Client: A glutamine just ahead of the two leucines that end the chain marks this site on UPF0758 protein AB57_3420 from Acinetobacter baumannii. The target is its MPN domain, and the binder is a nanobody.

Target: SLHSSHLVLDYLRYELKGEKQEVFAVLCLDAELRKLHFKKLFFGSVQHCAVSVNQTLRYALQQHACQLVIAHNHPFGSPQPSPEDIKLTQQLEQACQLVEIRLLDHFIISPEGSFSFAEQQLL

Starting nanobody: EVQLVESGGGLVQPGGSLRLSCAASGFTFSKYAMSWVRQAPGKGLEWIGRINIYASTLYNPSLQSLVTISRDNSKNTLYLQMNSLRAEDTATYYCARFGGFPFEFDYWGQGTTVTVSS

In silico complex, binder last:
């Protein structure tokens, strides 16, 4: 079970290691924080229009997720979120709330380090 | 040192309403998500909801119609409005500071007791 952001971050860093383009991924968890499924959903630009809230929720519901962690990488540069990352995260949080899925965190991973929305109190 | 102090508890009749307050000190309140948690006598902790730094709220689905969480950053105060109270809402109510992962609260108040009794 993935009971801490440290364990989740270690897993996500391993899964996104070596990706040369921006990748948006979703980690689906049950009510006891056990991993159900992990999937890289979108490749390339992680613009607001490129990351579909609809498709993300559809996948999460198909996997019977109770809780969700989202992640993407910045292949170059800082792990700091863009304004678009912040807006997307807020939209996903609200959408998850409506369907009773808890969005636990959004991680941004880069060669320079990582950023947690939850640890930075942005979620 | 971080301190959270709840107030506003007491005896209330079924169907009544109550507003609880949590006064925060020792940290920059506006930069932290905050939660309310309750514990009925002889039972475990039950998460009520949270409000983040943008004032966006998330609630336990079983309590969502009964509660409203708000914050006043100018007064460093977190609020819990409870309506249509029932005997099963009798509990000690705690405020807690979000520690960066779900249900990871790094500081807790002492609690305030609400008794719903006819």
């Amino acid at each position: 079970s993935l009971h801490s952001s440290h364990l989740v971050l270690d897993y996500l860093r391993y899964e996104l290691k070596g990706e040369k383009q921006e990748v948006f991924a979703v980690l689906c968890l049950d009510a006891e924080l056990r991993k159900l499924h992990f999937k890289k959903l979108f490749f390339g630009s992680v613009q607001h229009c490129a990351v579909s809230v609809n498709q993300t929720l559809r996948y999460a519901l198909q996997q019977h997720a109770c809780q969700l962690v989202i992640a993407h990488n910045h292949p170059f540069g800082s792990p700091q979120p863009s304004p678009e990352d912040i807006k997307l995260t807020q939209q996903l949080e609200q959408a998850c709330q409506l369907v009773e899925i808890r969005l636990l965190d959004h991680f941004i991973i880069s060669p320079e380090g990582s950023f947690s929305f939850a640890e930075q109190q942005l979620l | 040192e971080v301190q959270l102090v709840e107030s506003g508890g007491g005896l209330v009749q079924p169907g009544g309403s109550l507003r609880l307050s949590c006064a925060a000190s020792g940290f920059t309140f506006s930069k932290y998500a905050m939660s309310w948690v309750r514990q009925a006598p002889g039972k475990g902790l039950e998460w009520i909801g949270r409000i983040n730094i943008y004032a966006s709220t998330l609630y336990n689905p079983s309590l969502q119609s009964l509660v409203t969480i708000s914050r006043d950053n100018s007064k460093n105060t977190l609020y819990l409005q409870m309506n249509s109270l029932r005997a099963e809402d009798t509990a000690t109510y705690y405020c807690a500071r979000f520690g960066g992962f779900p249900f990871e609260f790094d500081y807790w108040g002492q609690g305030t007791t609400v008794t719903v009794s006819s």

Consultant: The structures and effects we discuss are a structural model's predictions, likely but unverified by measurement. Numbering runs sequentially along each chain, with no antibody scheme. That glutamine is target Gln121, met by binder Tyr32 and the backbones of Ala33 and Phe98. The binder's CDR2 lies against the target helix carrying Glu93, Gln94 and Gln97.

Client: What does Tyr32 to Lys, in CDR1, do to affinity?

Consultant: It lowers predicted affinity. The tyrosine rests against target Gln121, whereas the lysine candidate has no reliable placement on the target. A flexible, charged chain may be a poor substitute for a flat ring.

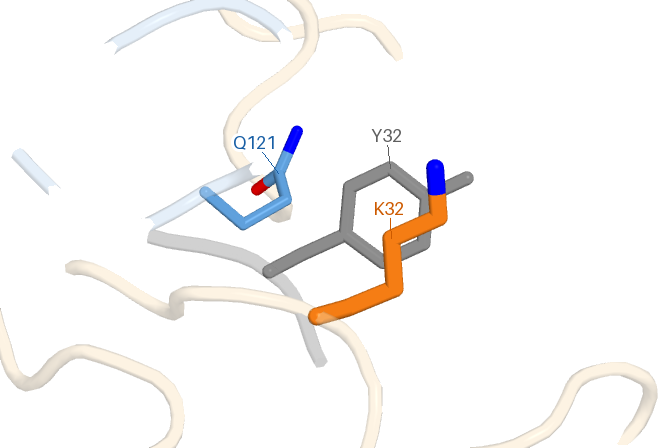
Binder Tyr32 to Lys beside target Gln121, with the old side chain gray, the new one orange and target residues blue. In every panel, a dashed line is a polar contact in that particular model; some don't hold up in repeat predictions, and the text doesn't count them.

Client: Help me understand how Tyr32 to Ser affects recognition.

Consultant: Predicted recognition suffers, so the starting design remains the current lead. No dependable complex emerges here either. Serine is small and neutral, which suggests that the shared problem is losing the ring against target Gln121.

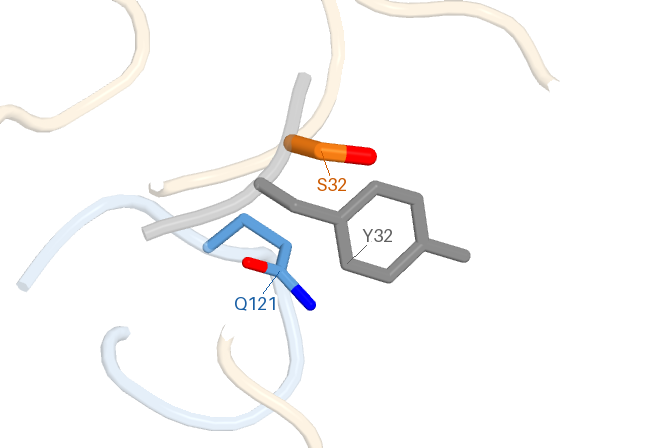
Binder Tyr32 to Ser beside target Gln121.

Client: Is it true that Tyr54 to Glu, in CDR2, leaves binding unaffected?

Consultant: No, binding is predicted to rise, and this becomes the current lead. Both side chains lie against target Leu122, but now binder Ile53 also meets that leucine and Asn52 hydrogen-bonds to its backbone. Framework Trp47 gains contact with target Gln97. Removing the bulky ring may let the loop settle closer.

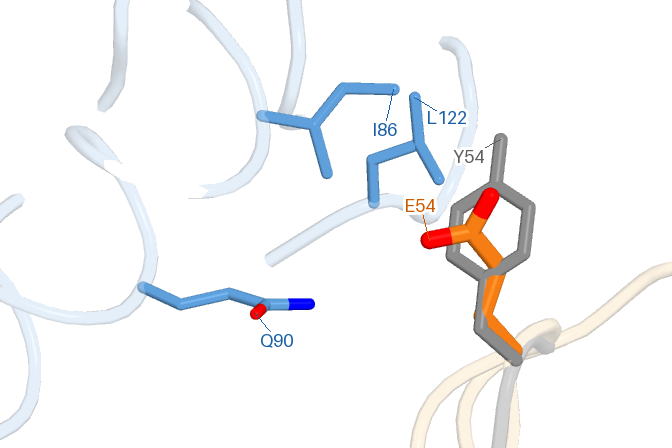
Binder Tyr54 to Glu near target Ile86, Gln90 and Leu122, with the old binder laid onto the new pose.

Client: Would a Leu58 to Lys candidate outcompete the current lead?

Consultant: No, it is predicted to lose by a wide margin. This CDR2 leucine sits across target Glu93, Gln94 and Gln97, and with lysine the binder's position becomes uncertain. Even polar residues have carbon stems, and leucine probably fits against them.

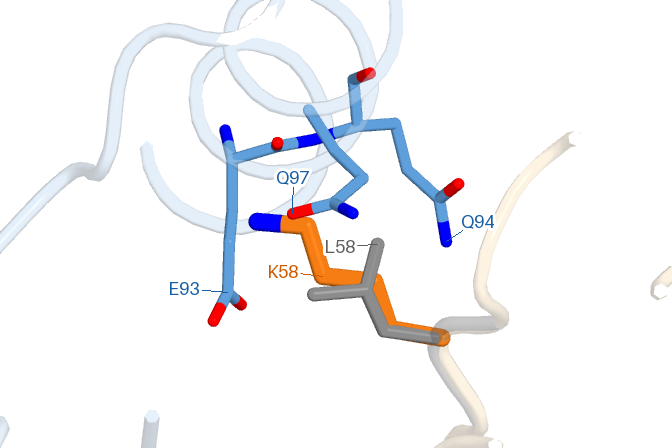
Binder Leu58 to Lys, laid onto the earlier pose, near target Glu93, Gln94 and Gln97.

Client: What does Phe103 to Tyr, in CDR3, do to affinity?

Consultant: It raises modelled affinity, so Tyr103 joins Glu54 in the current lead. Phenylalanine leans on target Arg102 and Leu104, while tyrosine only grazes Arg102. The added hydroxyl makes the ring more polar, but the contacts don't explain the gain.

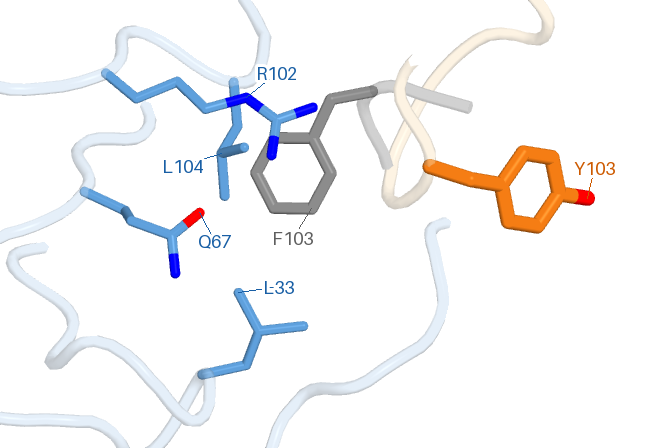
Binder Phe103 to Tyr near target Leu33, Gln67, Arg102 and Leu104.

Client: I wonder how the neighbouring swap, Glu104 to Leu, affects recognition.

Consultant: Computed recognition suffers badly, and Glu104 stays. The glutamate only brushes target Arg102, while leucine makes fuller contact with it. My inference is that a negative charge near that arginine is worth more than extra nonpolar contact.

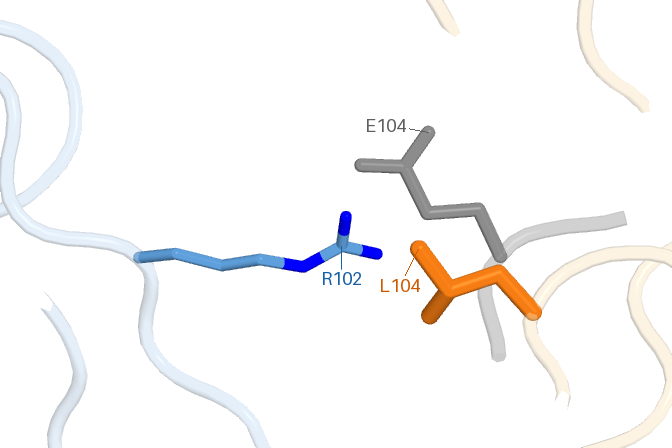
Binder Glu104 to Leu beside target Arg102.

Client: Would Leu58 to Arg leave binding unaffected?

Consultant: No, expected binding drops sharply. Leucine's fit against target Glu93, Gln94 and Gln97 gives way to an uncertain arrangement. Arginine, like lysine, could in principle pair with Glu93, yet this spot seems to prefer a compact nonpolar group to a long positive one.

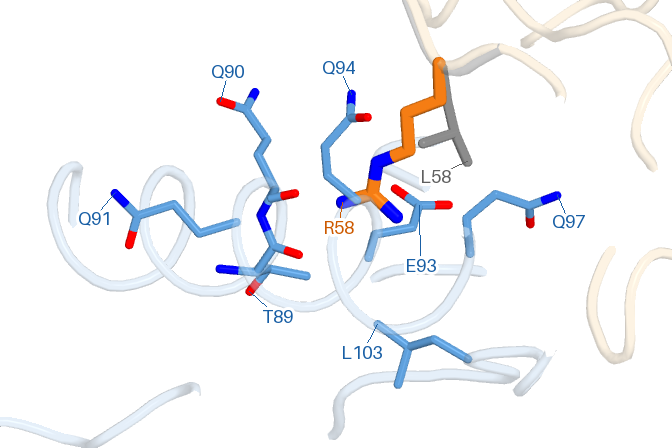
Binder Leu58 to Arg, laid onto the earlier pose, near target residues including Gln90, Glu93, Gln94 and Gln97.

Client: Would Phe98 to Leu, in CDR3, outcompete the current lead?

Consultant: No, the prediction is that it loses. Phe98 covers target Ala118, and its backbone hydrogen-bonds to Gln121; leucine merely skims Gln121 and Leu123. Binder Pro102 gains contact with target Leu104 and Leu123, and binder Tyr103 hydrogen-bonds to Gln97, but Tyr32 leaves Gln121. Those gains apparently don't repay the looser hold around that glutamine.

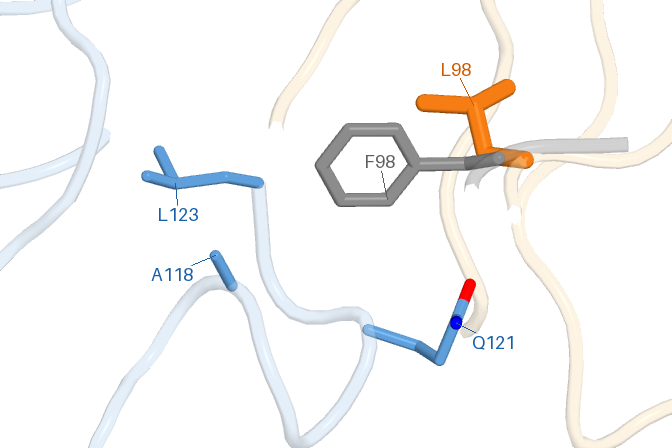
Binder Phe98 to Leu near target Ala118, Gln121 and Leu123.

Client: And what does Phe98 to Gln do to affinity?

Consultant: Nothing meaningful; predicted affinity holds steady, and the current lead keeps Phe98. Glutamine trades the contacts with target Ala118 and Gln121 for a hydrogen bond to the Leu123 backbone. The backbone of binder Gly99 now bonds to Gln121, while binder Ser56 and Pro102 meet target Gln90 and Leu104, respectively. Meanwhile, binder Tyr32 loses Gln121, and binder Phe101 loses target Ser4 and Val8. The gains and losses seem to cancel.

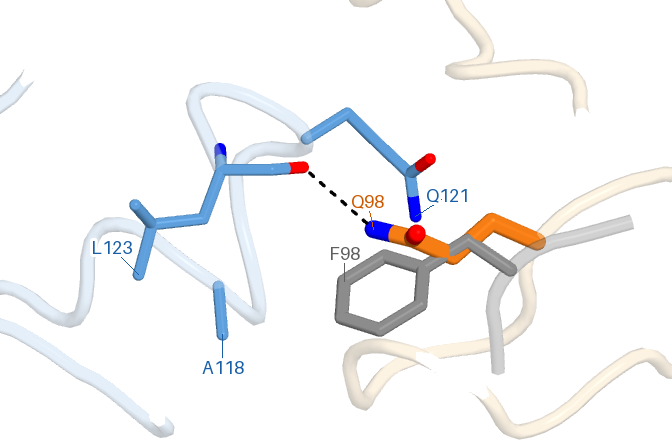
Binder Phe98 to Gln near target Ala118, Gln121 and Leu123.

Client: Can you explain the effect of Phe98 to Ile on recognition?

Consultant: Modelled recognition suffers greatly. The ring against target Ala118 is gone, and no trustworthy binding geometry emerges. Isoleucine branches right beside the backbone, which might disturb the backbone hydrogen bond to target Gln121.

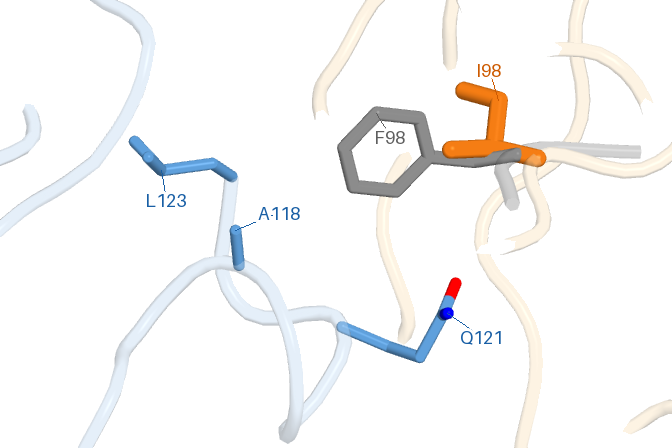
Binder Phe98 to Ile near target Ala118, Gln121 and Leu123.

Client: Is binding indifferent to Asn52 to Ile, in CDR2?

Consultant: No, predicted binding falls steeply. Asparagine both touches target Leu122 and hydrogen-bonds to its backbone, whereas this candidate cannot be placed with confidence. Isoleucine's side chain cannot form that bond, a plausible cause.

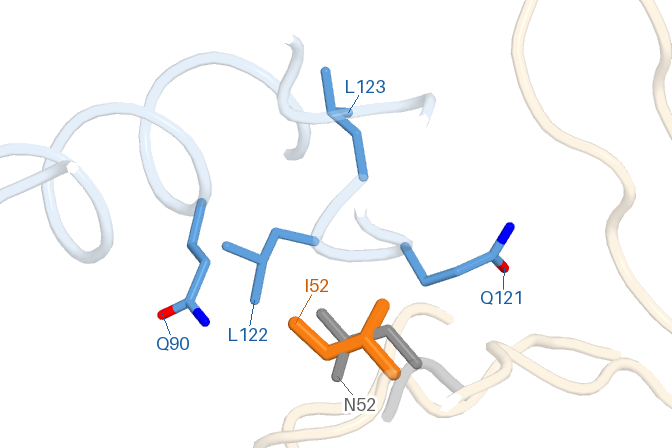
Binder Asn52 to Ile near target Gln90, Gln121, Leu122 and Leu123.

Client: Would Phe98 to Asp beat the current lead for the target?

Consultant: No, it is expected to lose heavily. No convincing complex replaces the contacts with target Ala118 and Gln121. Since glutamine is tolerated, polarity alone is an unlikely cause; aspartate's short reach and negative charge may be the trouble.

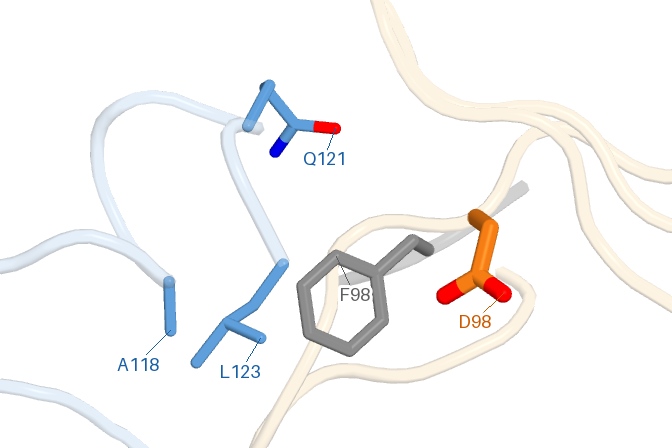
Binder Phe98 to Asp near target Ala118, Gln121 and Leu123.

Client: What does Arg50 to His, in CDR2, do to affinity?

Consultant: It lowers computed affinity a great deal. Arginine forms a salt bridge with target Glu93 and lies against Leu123, while histidine leaves the docking unresolved. Being shorter and mostly uncharged, it probably cannot maintain the bridge.

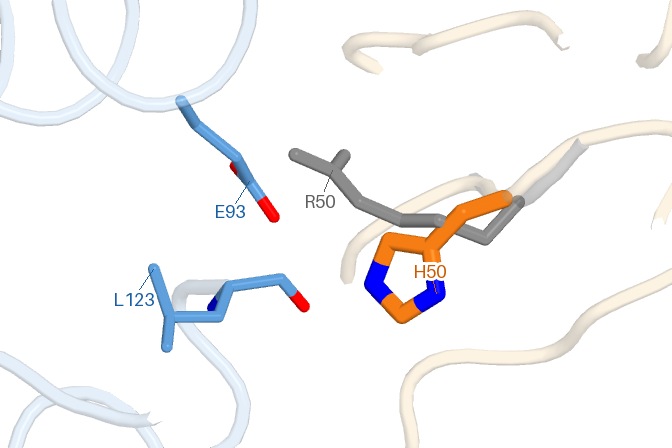
Binder Arg50 to His, laid onto the earlier pose, near target Glu93 and Leu123.

Client: How does Glu54 to Leu bear on recognition?

Consultant: Predicted recognition improves greatly, making this the current lead. Like glutamate and tyrosine, leucine contacts target Leu122, so the contact alone doesn't explain their order. Plausibly, glutamate relieves the ring's bulk, and leucine does so while also offering a nonpolar partner.

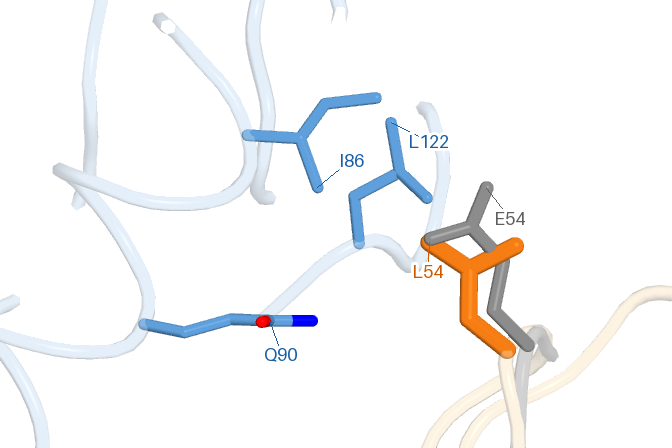
Binder Glu54 to Leu near target Ile86, Gln90 and Leu122.

Client: Is it true that Asn52 to Val leaves binding unaffected?

Consultant: No, modelled binding drops a long way, so Asn52 stays. Valine touches target Leu122 and Leu123 but lacks the hydrogen bond to the Leu122 backbone, and binder Trp47 loses target Gln97. As with isoleucine, nonpolar surface seems unable to replace that bond.

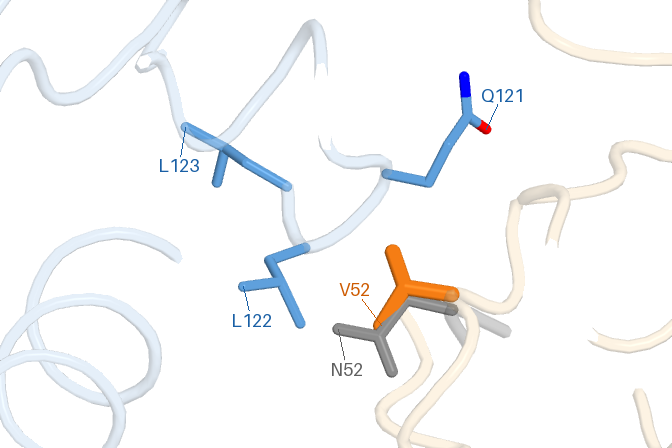
Binder Asn52 to Val near target Gln121, Leu122 and Leu123.

Client: Which candidate comes out best overall?

Consultant: The one carrying Tyr54 to Leu and Phe103 to Tyr. It is predicted to bind far better than the start, with a confidently modelled interface that includes a salt bridge from binder Glu104 to target Arg102.

Its sequence: EVQLVESGGGLVQPGGSLRLSCAASGFTFSKYAMSWVRQAPGKGLEWIGRINILASTLYNPSLQSLVTISRDNSKNTLYLQMNSLRAEDTATYYCARFGGFPYEFDYWGQGTTVTVSS

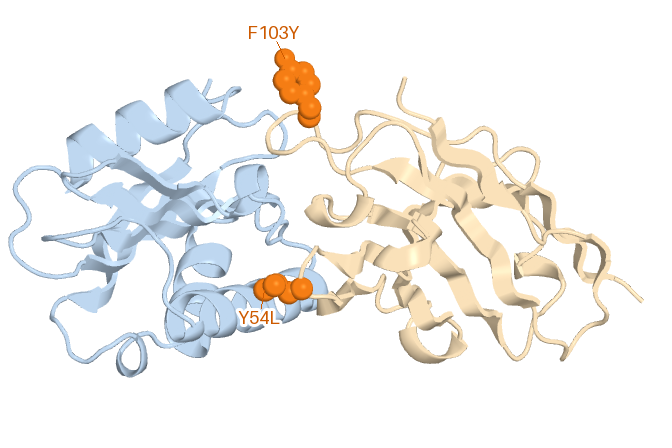
The whole final complex, with the target pale blue, the binder pale orange and side chains that differ from the start as orange spheres.

Client: So what does this target want from a binder?

Consultant: The predictions favor a close hold on the target's tail: binder Tyr32's ring against Gln121, Asn52's amide at the Leu122 backbone, and a medium-sized nonpolar side chain, Leu54, against that same leucine. Binder position 98 suits phenylalanine, with glutamine a comparable alternative. Along the target helix, they favor binder Arg50 paired with Glu93 and a leucine at 58. Near target Arg102, they favor a negative charge at binder position 104 and, for unclear reasons, tyrosine at 103.

In the binder, they argue against lysine or serine at 32, histidine at 50, long positive chains at 58, and leucine, isoleucine or aspartate at 98. They also disfavor nonpolar replacements at 52 and 104, where a hydrogen bond or a charge appears to count for more than added packing.